User: The target is an AAA family ATPase from Lactobacillus delbrueckii, or possibly one domain of it.

Target sequence: MARALLNTPKILFLDEPTTGLDPQTRQHIWETIQRLQKEQGMTIFLTTHYMAEASAADYVLILDHGKIVAEGSPISLKELYSYDRLKPYPKKEQNLDNILSSLSLNWNKVADHYEVELRNTMDAIDIVEGIRDQLQSFEVLHGTMDDVFLNITGRRLRE

Starting minibinder: MSEEEARENIRAPLERILRRQRRRGHGEIGIPVIFFGNVSEERRRQLIRIIREVLEELQREMEAQ

In silico complex, binder last:
Amino acid sequence: MARALLNTPKILFLDEPTTGLDPQTRQHIWETIQRLQKEQGMTIFLTTHYMAEASAADYVLILDHGKIVAEGSPISLKELYSYDRLKPYPKKEQNLDNILSSLSLNWNKVADHYEVELRNTMDAIDIVEGIRDQLQSFEVLHGTMDDVFLNITGRRLRE
Amino acid sequence: MSEEEARENIRAPLERILRRQRRRGHGEIGIPVIFFGNVSEERRRQLIRIIREVLEELQREMEAQ
Repeated sequence: MARALLNTPKILFLDEPTTGLDPQTRQHIWETIQRLQKEQGMTIFLTTHYMAEASAADYVLILDHGKIVAEGSPISLKELYSYDRLKPYPKKEQNLDNILSSLSLNWNKVADHYEVELRNTMDAIDIVEGIRDQLQSFEVLHGTMDDVFLNITGRRLRE
Repeated sequence: MSEEEARENIRAPLERILRRQRRRGHGEIGIPVIFFGNVSEERRRQLIRIIREVLEELQREMEAQ
């Protein structure tokens, strides 16, 4: 009985442990936290406003007004509450509205480019191939924990 | 770690976070991001249940003040 209790991993709770630090110091502390988790077998609970830290978690709770409003791995939360994006930048005078409207995907036009919601970044390949001659450039982006947080709470994380 | 020990480790930090959120008046949402190290799924569920219970207790106490 007592021997089993001595082997139980400790819980470490860190409240925004990297807030206000420069990027190099923040990375160093983050690496130290991860090392403690792995080497000591600790369970680490931390709060953060930095998306890289949230994305690296094993499991995430999202609190809003003192309640858990969503939970899961970063991957599962991004699947439920965000989407990947294709951002085509058309050549001068090119209009992609008709082509994009023929797709079964949500899209919108923003200033000098379009945004197309994707289920998977691989979906972008066929789209880009079909409009290649009309593009100046394009971006393909994964959904983020910022997207998740905004979708669930209606607010952005502090940057 | 017993359930009672886990509660003790969890309660004080959560209370500090919630009271800070309340004092800020809030356009800013405090978001605990929780890492679970090498714990079983069963233990993770237990810890999350404890967190939920502690949050509910703290909310009731803070509303009574």

What is the site like?

Advisor: It centers on the target strands carrying I44 to T48 and D58 to L63. The binder lays its own strand, residues 31 to 35, along them, while its first helix reaches toward target F13 and its second toward target Y59 and I68. All structures and outcomes here come from a computational model, so they are plausible but untested.

User: Each round mutates the parent, the best binder so far. The first is F35W/F36Y/L55E. F35 sits against target W30, L46, A56 and A57, F36 against target Y59, and L55 against target I68. What happens?

Advisor: Predicted binding is greatly reduced, and the model cannot place the binder reliably. Larger rings or a charge beside target I68 could be responsible, but there are no dependable contacts to judge by.

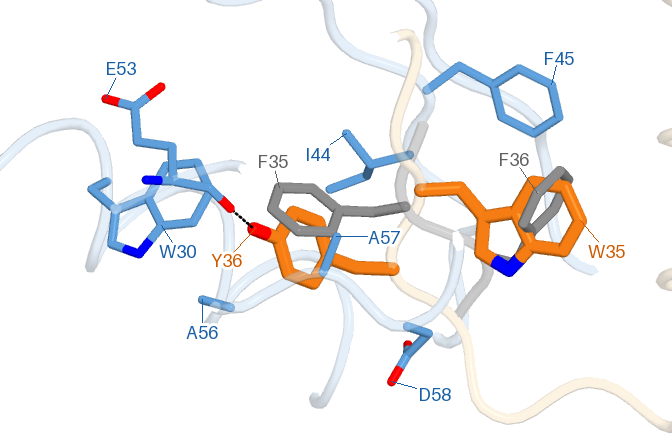
F35W/F36Y near target W30, I44 and D58, with old side chains gray, new ones orange and target residues blue. Only one of the repeated predictions is pictured each time, with dashes for its possible hydrogen bonds; the discussion ignores those that don't recur across predictions.

User: What about P13V/R16W/F35K/L55V? In the first helix, P13 touches target F13 and R16 has no lasting partner.

Advisor: Predicted binding is essentially unchanged. V13 and W16 both meet target F13, and V55 still touches target I68. K35 reaches target W30 and Q37 and hydrogen-bonds to the backbone of A56, which may make up for the missing ring.

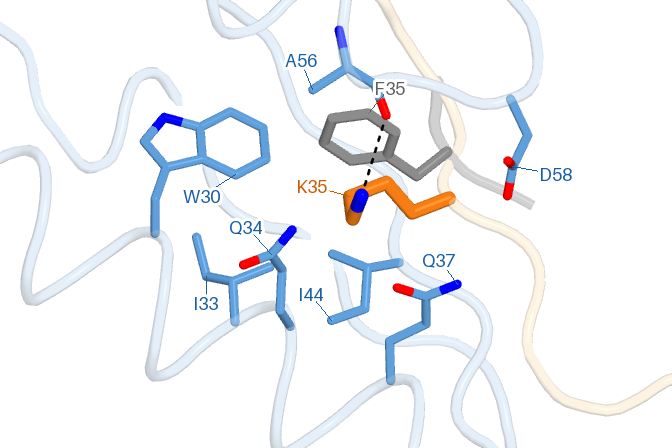
F35K near target W30, Q37 and A56.

User: Next is I17V/E28D/V33A/F35K. I17 touches target F13, loop residue E28 pairs with target R158 and H49, and V33 lies among target L46, T48, A54 and A57.

Advisor: Predicted binding is improved, and this becomes the parent. V17 meets target T47, D28 keeps only the hydrogen bond to target H49, and A33 retains its backbone bond to target L46. K35 forms a salt bridge with target D58. That bridge or an easier fit at 33 may help, though neither is tested alone.

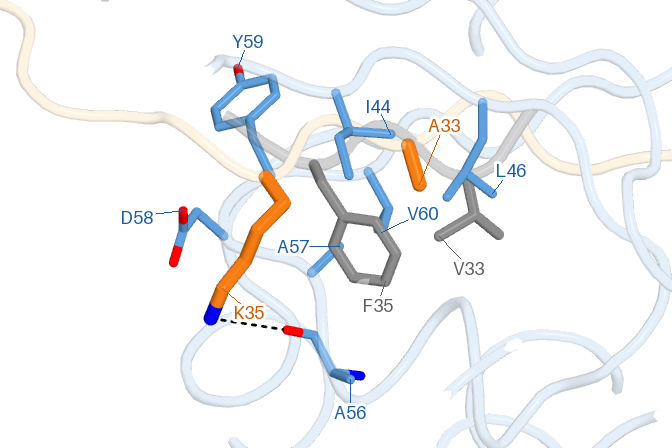
F35K and V33A near target L46, A56 and D58.

User: And Q21E/F36A? Q21, in the first helix, touches target H65 and bonds to the backbone of G66. F36, just past the strand, rests on target D58.

Advisor: Here predicted binding is sharply reduced. E21 finds no stable partner, and A36 only grazes the target. Glutamate cannot donate hydrogen bonds as glutamine does, and alanine covers far less surface than a ring, so either loss could matter.

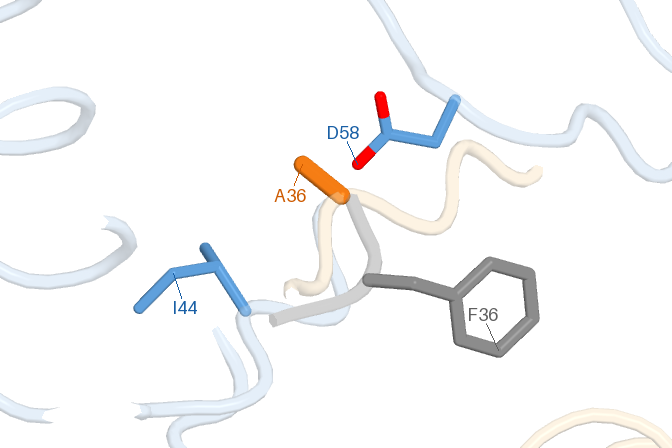
F36A near target I44 and D58, with the old binder overlaid on the new pose.

User: How does H26E/I31A/A33V fare? Loop residue H26 leans on target R155, I31 on target M51 and L157, and A33 on target L46.

Advisor: It leaves predicted binding reduced. E26 turns to target H65, and V33 adds target A54, A57 and V60. A31 keeps its backbone bond to target T48 but loses the nonpolar contacts, a plausible cost that the bigger side chain at 33 does not appear to repay.

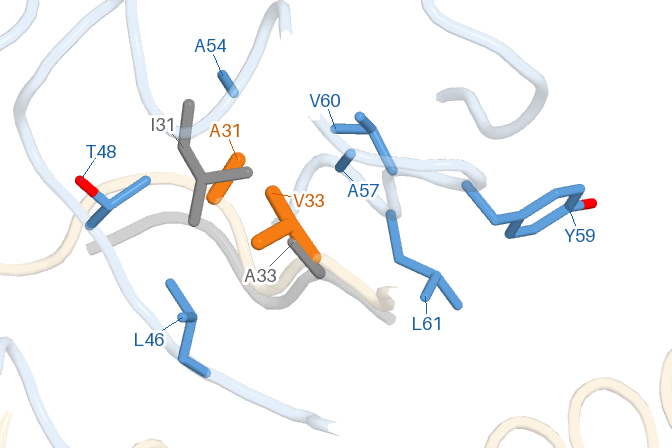
I31A and A33V near target L46, T48 and A54.

User: Now Q21M/D28E/I29N/Q59E. I29, in the loop before the strand, touches target F149 and H49, and Q59, in the second helix, touches target K67.

Advisor: There is no real change in predicted binding. M21 settles on target L63, E28 forms a salt bridge with target R158, and E59 stays by target K67. N29 has little contact, so gains and losses may cancel.

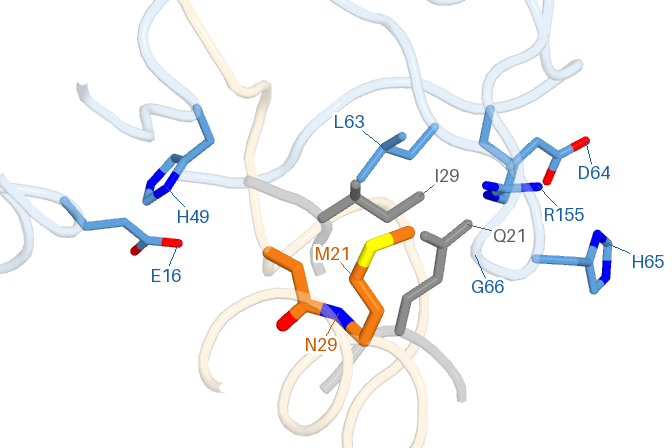
I29N and Q21M near target E16, H49 and L63.

User: What of A33D/L47I? A33 faces target L46, and L47, in the second helix, touches target I11.

Advisor: Predicted binding is reduced by a wide margin. I47 merely brushes target T43. D33 bonds to the backbone of target A54, but it sits among target L46, A54 and A57. Burying a charge in such nonpolar surroundings is the likelier problem.

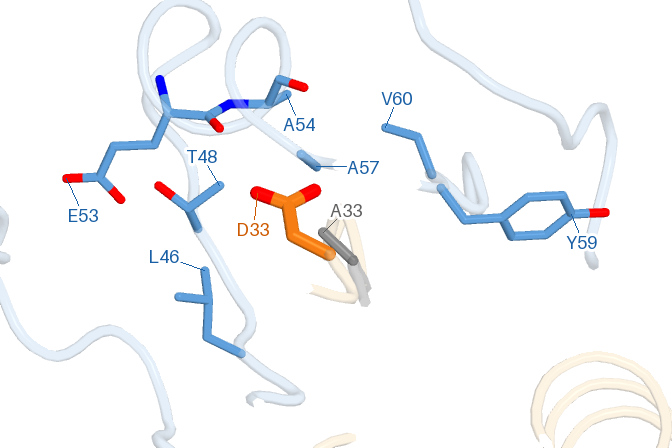
A33D near target L46, A54 and A57.

User: Then N9M/G37Q. N9, in the first helix, touches target F13. G37, in the loop after the strand, makes backbone bonds with target M42 and T43.

Advisor: This pair gives reduced predicted binding. M9 still touches target F13, while Q37 of the binder rests on target G41 without the old backbone bonds. Glycine may allow a bend that glutamine resists, although M9 could contribute too.

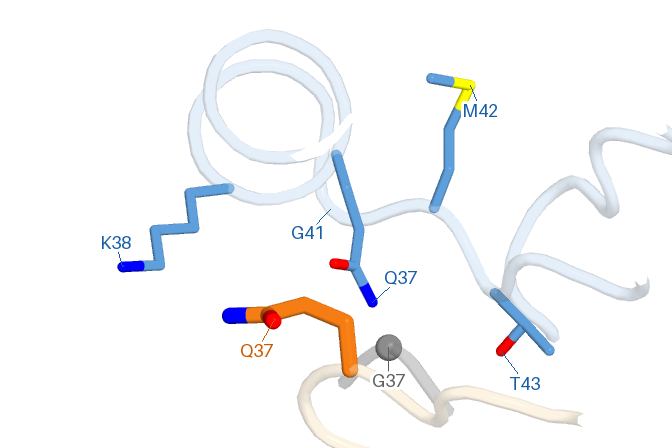
G37Q near target G41, M42 and T43.

User: And R16M/L55I/Q59N? R16 now forms a salt bridge with target D15, L55 touches target L63 and I68, and Q59 touches target K67.

Advisor: Predicted binding stays about level. I55 keeps the same nonpolar partners, and N59 bonds to the backbone of target G66. M16 gives up the salt bridge, which therefore seems dispensable.

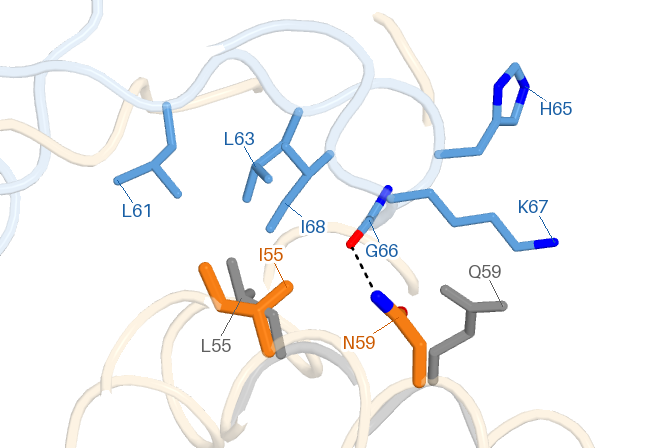
L55I and Q59N near target L63, G66 and I68.

User: What does N9S/K35E do? N9 touches target F13, and K35 pairs with target D58 and the backbone of A56.

Advisor: Predicted binding is strongly reduced. S9 leaves target F13, and E35 puts a negative charge close to target D58. Repulsion in place of attraction is a reasonable explanation, though the loss at 9 may add to it.

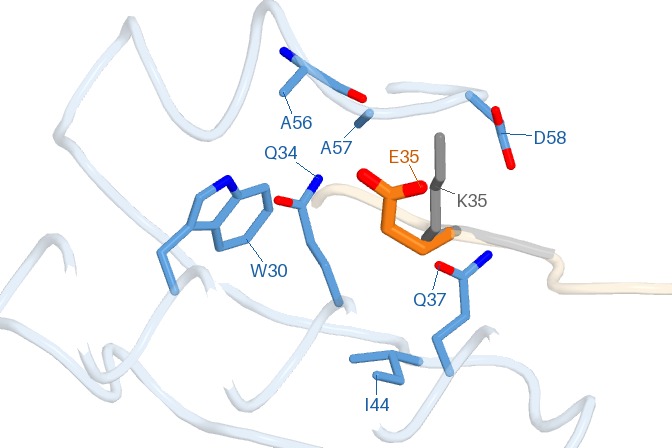
K35E near target A56, A57 and D58.

User: Next comes D28E/V39A. D28 hydrogen-bonds to target H49, and loop residue V39 touches target P9.

Advisor: The result is improved predicted binding and a new parent. The longer E28 reaches target R158 for a salt bridge while its backbone bonds to target H49. A39 makes hardly any contact. The bridge may help, but D28E also appears in round six without a net gain, so it cannot take sole credit.

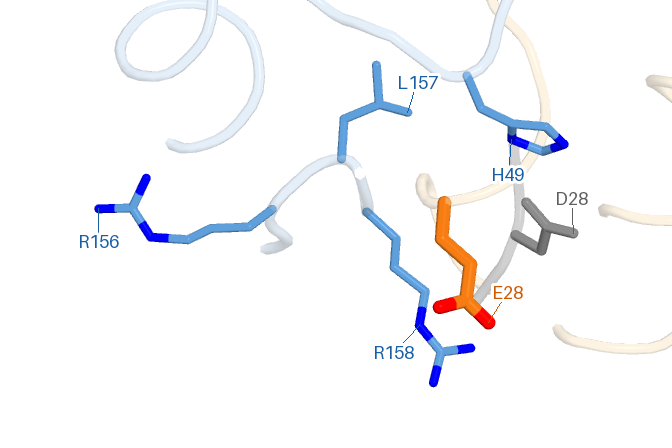
D28E near target H49 and R158.

User: How about H26S/I31K/P32F/I48A? H26 touches target R155, and I31 nestles among target M51, A54, F149 and L157. P32 lies against target L61 and L63, and I48, in the second helix, against target Y59.

Advisor: Predicted binding is heavily reduced. S26 loses its partner, F32 adds target F45 and T47, and A48 still meets target Y59. K31 keeps only target F149 of its nonpolar neighbors. Lysine probably suits that patch poorly, and a ring at 32 may crowd the strand.

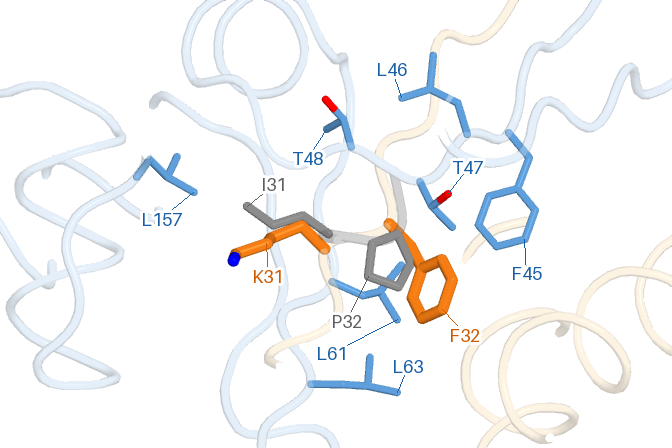
I31K and P32F near target F45, L61 and L157.

User: And V17I/I31V/K35F? V17 touches target T47, I31 has those nonpolar neighbors, and K35 touches target Q37, A56 and A57.

Advisor: Predicted binding is largely unchanged. I17 stays on target T47, and F35 spreads across target W30, I44 and L46 as well. V31 keeps target M51 and F149 and adds V60, but loses A54 and L157, perhaps offsetting the ring's wider contact.

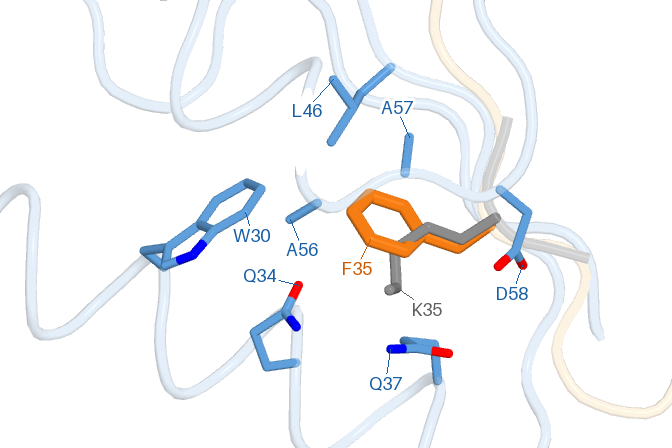
K35F near target W30, L46 and A56.

User: Now P13V/L18T/I29T. In the first helix, P13 touches target D15 and L18 touches target G66. I29 only skims target H49 and L157.

Advisor: These leave predicted binding about where it is. V13 meets target F45, while T18 and T29 make only faint contacts. The three positions seem fairly tolerant.

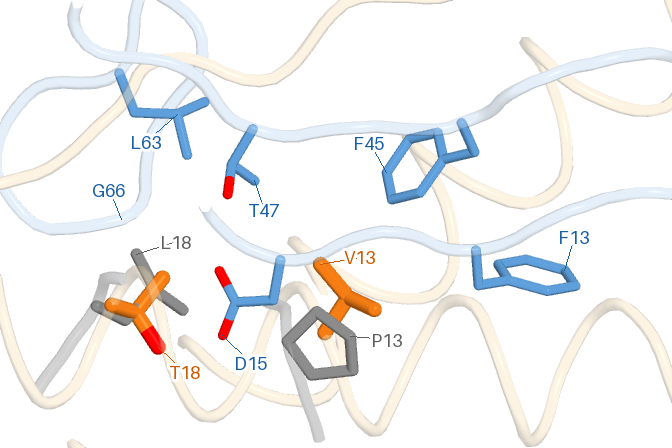
P13V and L18T near target D15, F45 and G66.

User: What about R16N/R20K/F36W? R16 and R20 form salt bridges with target D15 and E16, respectively, and F36 rests on target D58 and Y59.

Advisor: No clear change in predicted binding follows. N16 hydrogen-bonds to target D15, and K20 keeps the bridge to target E16. W36 covers target T43, D58 and Y59, suggesting there is room for a bigger ring.

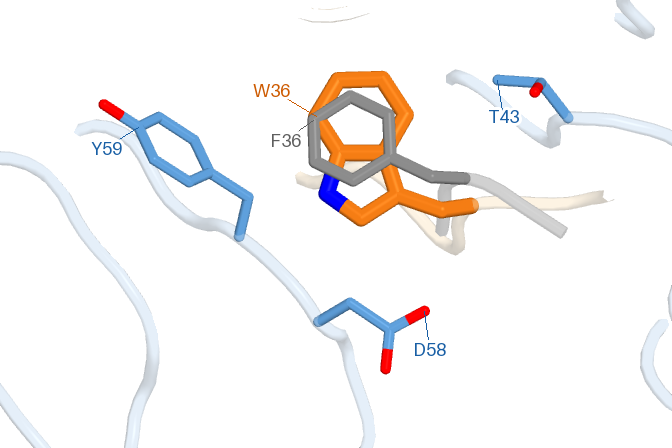
F36W near target T43, D58 and Y59.

User: And R20G/R43E/L47V? R20 pairs with target E16. In the second helix, L47 touches target I11 and R43 just brushes it.

Advisor: Predicted binding is roughly unchanged. E43 and V47 both meet target P9, and G20 has no lasting contact. The lost salt bridge may be worth little, as is common for exposed charge pairs.

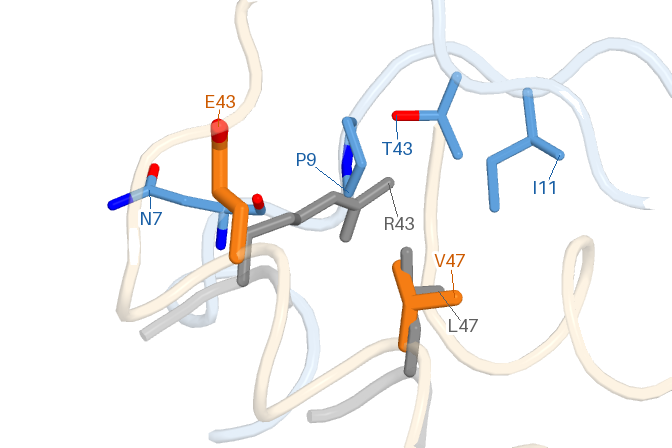
L47V and R43E near target P9 and I11.

User: Then I10T/L14G/R43Q. In the first helix, I10 touches target F13 and F45, and L14 touches target F45. R43 is at the fringe of target I11.

Advisor: Predicted binding is much reduced, and the binder shifts position. T10 and G14 lose their hold, and Q43 only grazes target P9. The likely cause is stripping nonpolar cover from the target's two rings, and glycine may also loosen the helix.

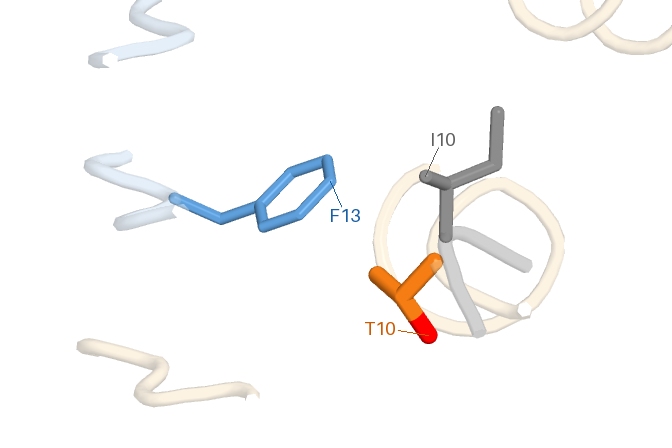
I10T near target F13, with the old binder overlaid on the new pose.

User: How does M1L/N9M/Q21L/G30H do? M1 touches target I11 and F13, and N9 also touches that F13. Q21 bonds to the backbone of target L63, H65 and G66, and loop residue G30 lightly contacts target E16, T48 and H49.

Advisor: There is a large reduction in predicted binding. L1 and M9 touch target I11 but not F13, L21 keeps only a nonpolar contact with target L63, and H30 bonds to target E16. Methionine at 21 also lacks glutamine's bonds yet is tolerated in round six, so bulk at 30 or the retreat from target F13 may matter more.

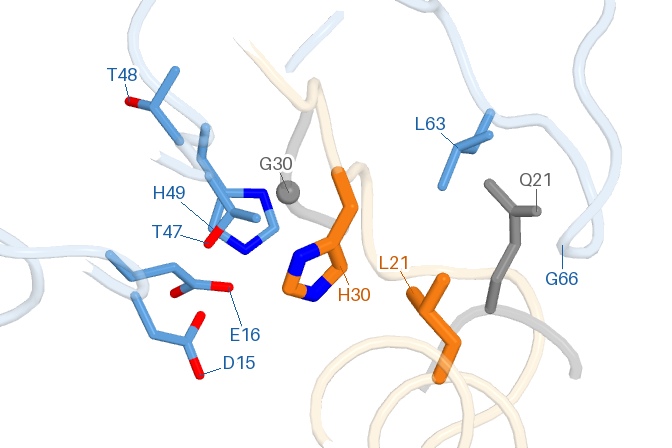
Q21L and G30H near target E16, L63 and G66.

User: And V17I/K35F/Q46E? V17 touches target T47, K35 touches target Q37, A56 and A57, and Q46, in the second helix, has no steady partner.

Advisor: Predicted binding is improved, making this the parent. I17 stays on target T47, F35 lies among target W30, Q34, Q37, I44, L46, A56 and A57, and E46 makes no steady contact. Round thirteen shares two of these mutations without a gain, so the difference lies in keeping I31, adding E46, or both. The contacts offer no explanation for an effect of E46.

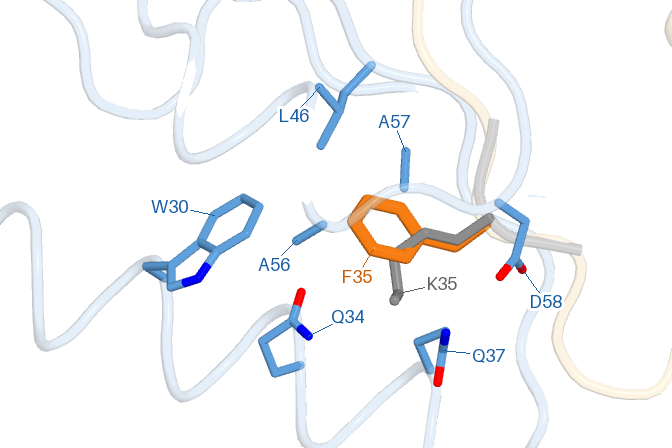
K35F near target W30, Q34 and L46.

User: Which design is best overall?

Advisor: That one, with predicted binding greatly improved over the start. Positions 17, 28 and 35 are back to their original residues, leaving only V33A/V39A/Q46E.

Final sequence: MSEEEARENIRAPLERILRRQRRRGHGEIGIPAIFFGNASEERRRELIRIIREVLEELQREMEAQ

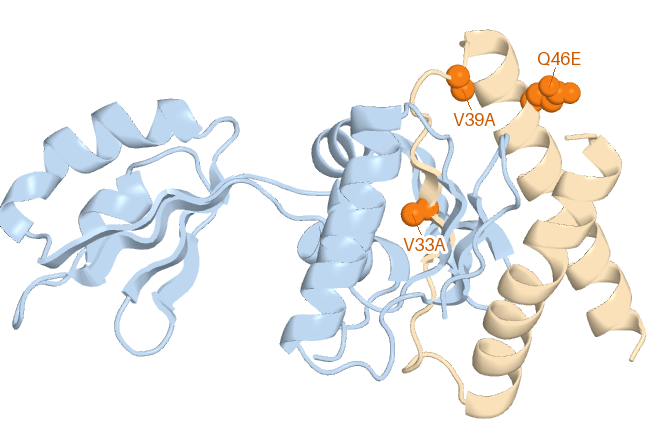
The whole final complex, with the target pale blue, the binder pale orange and side chains that differ from the start as orange spheres.

User: So what does this target want from a binder?

Advisor: The predictions favor a binder strand, residues 31 to 35, whose backbone pairs with the target strands on both sides. They favor a branched nonpolar residue at 31, proline at 32 and alanine at 33. Phenylalanine at 35 suits the patch by target W30, with lysine a workable alternative, followed by a large ring at 36 and glycine at 37.

Around that strand, the models favor binder I10 and L14 over target F13 and F45, and nonpolar residues at 48, 51 and 55 against target Y59, L61 and I68. Binder N9, Q21, H26 and E28 look worth keeping, while 13, 16, 18, 20, 29 and 59 appear more forgiving.

The predictions disfavor charge at 31 or 33, an acid at 35 beside target D58, and shrinking the nonpolar residues at 10, 14 or 36, or cutting 31 down to alanine. Each of these appears alongside other mutations, so the individual lessons remain inferences.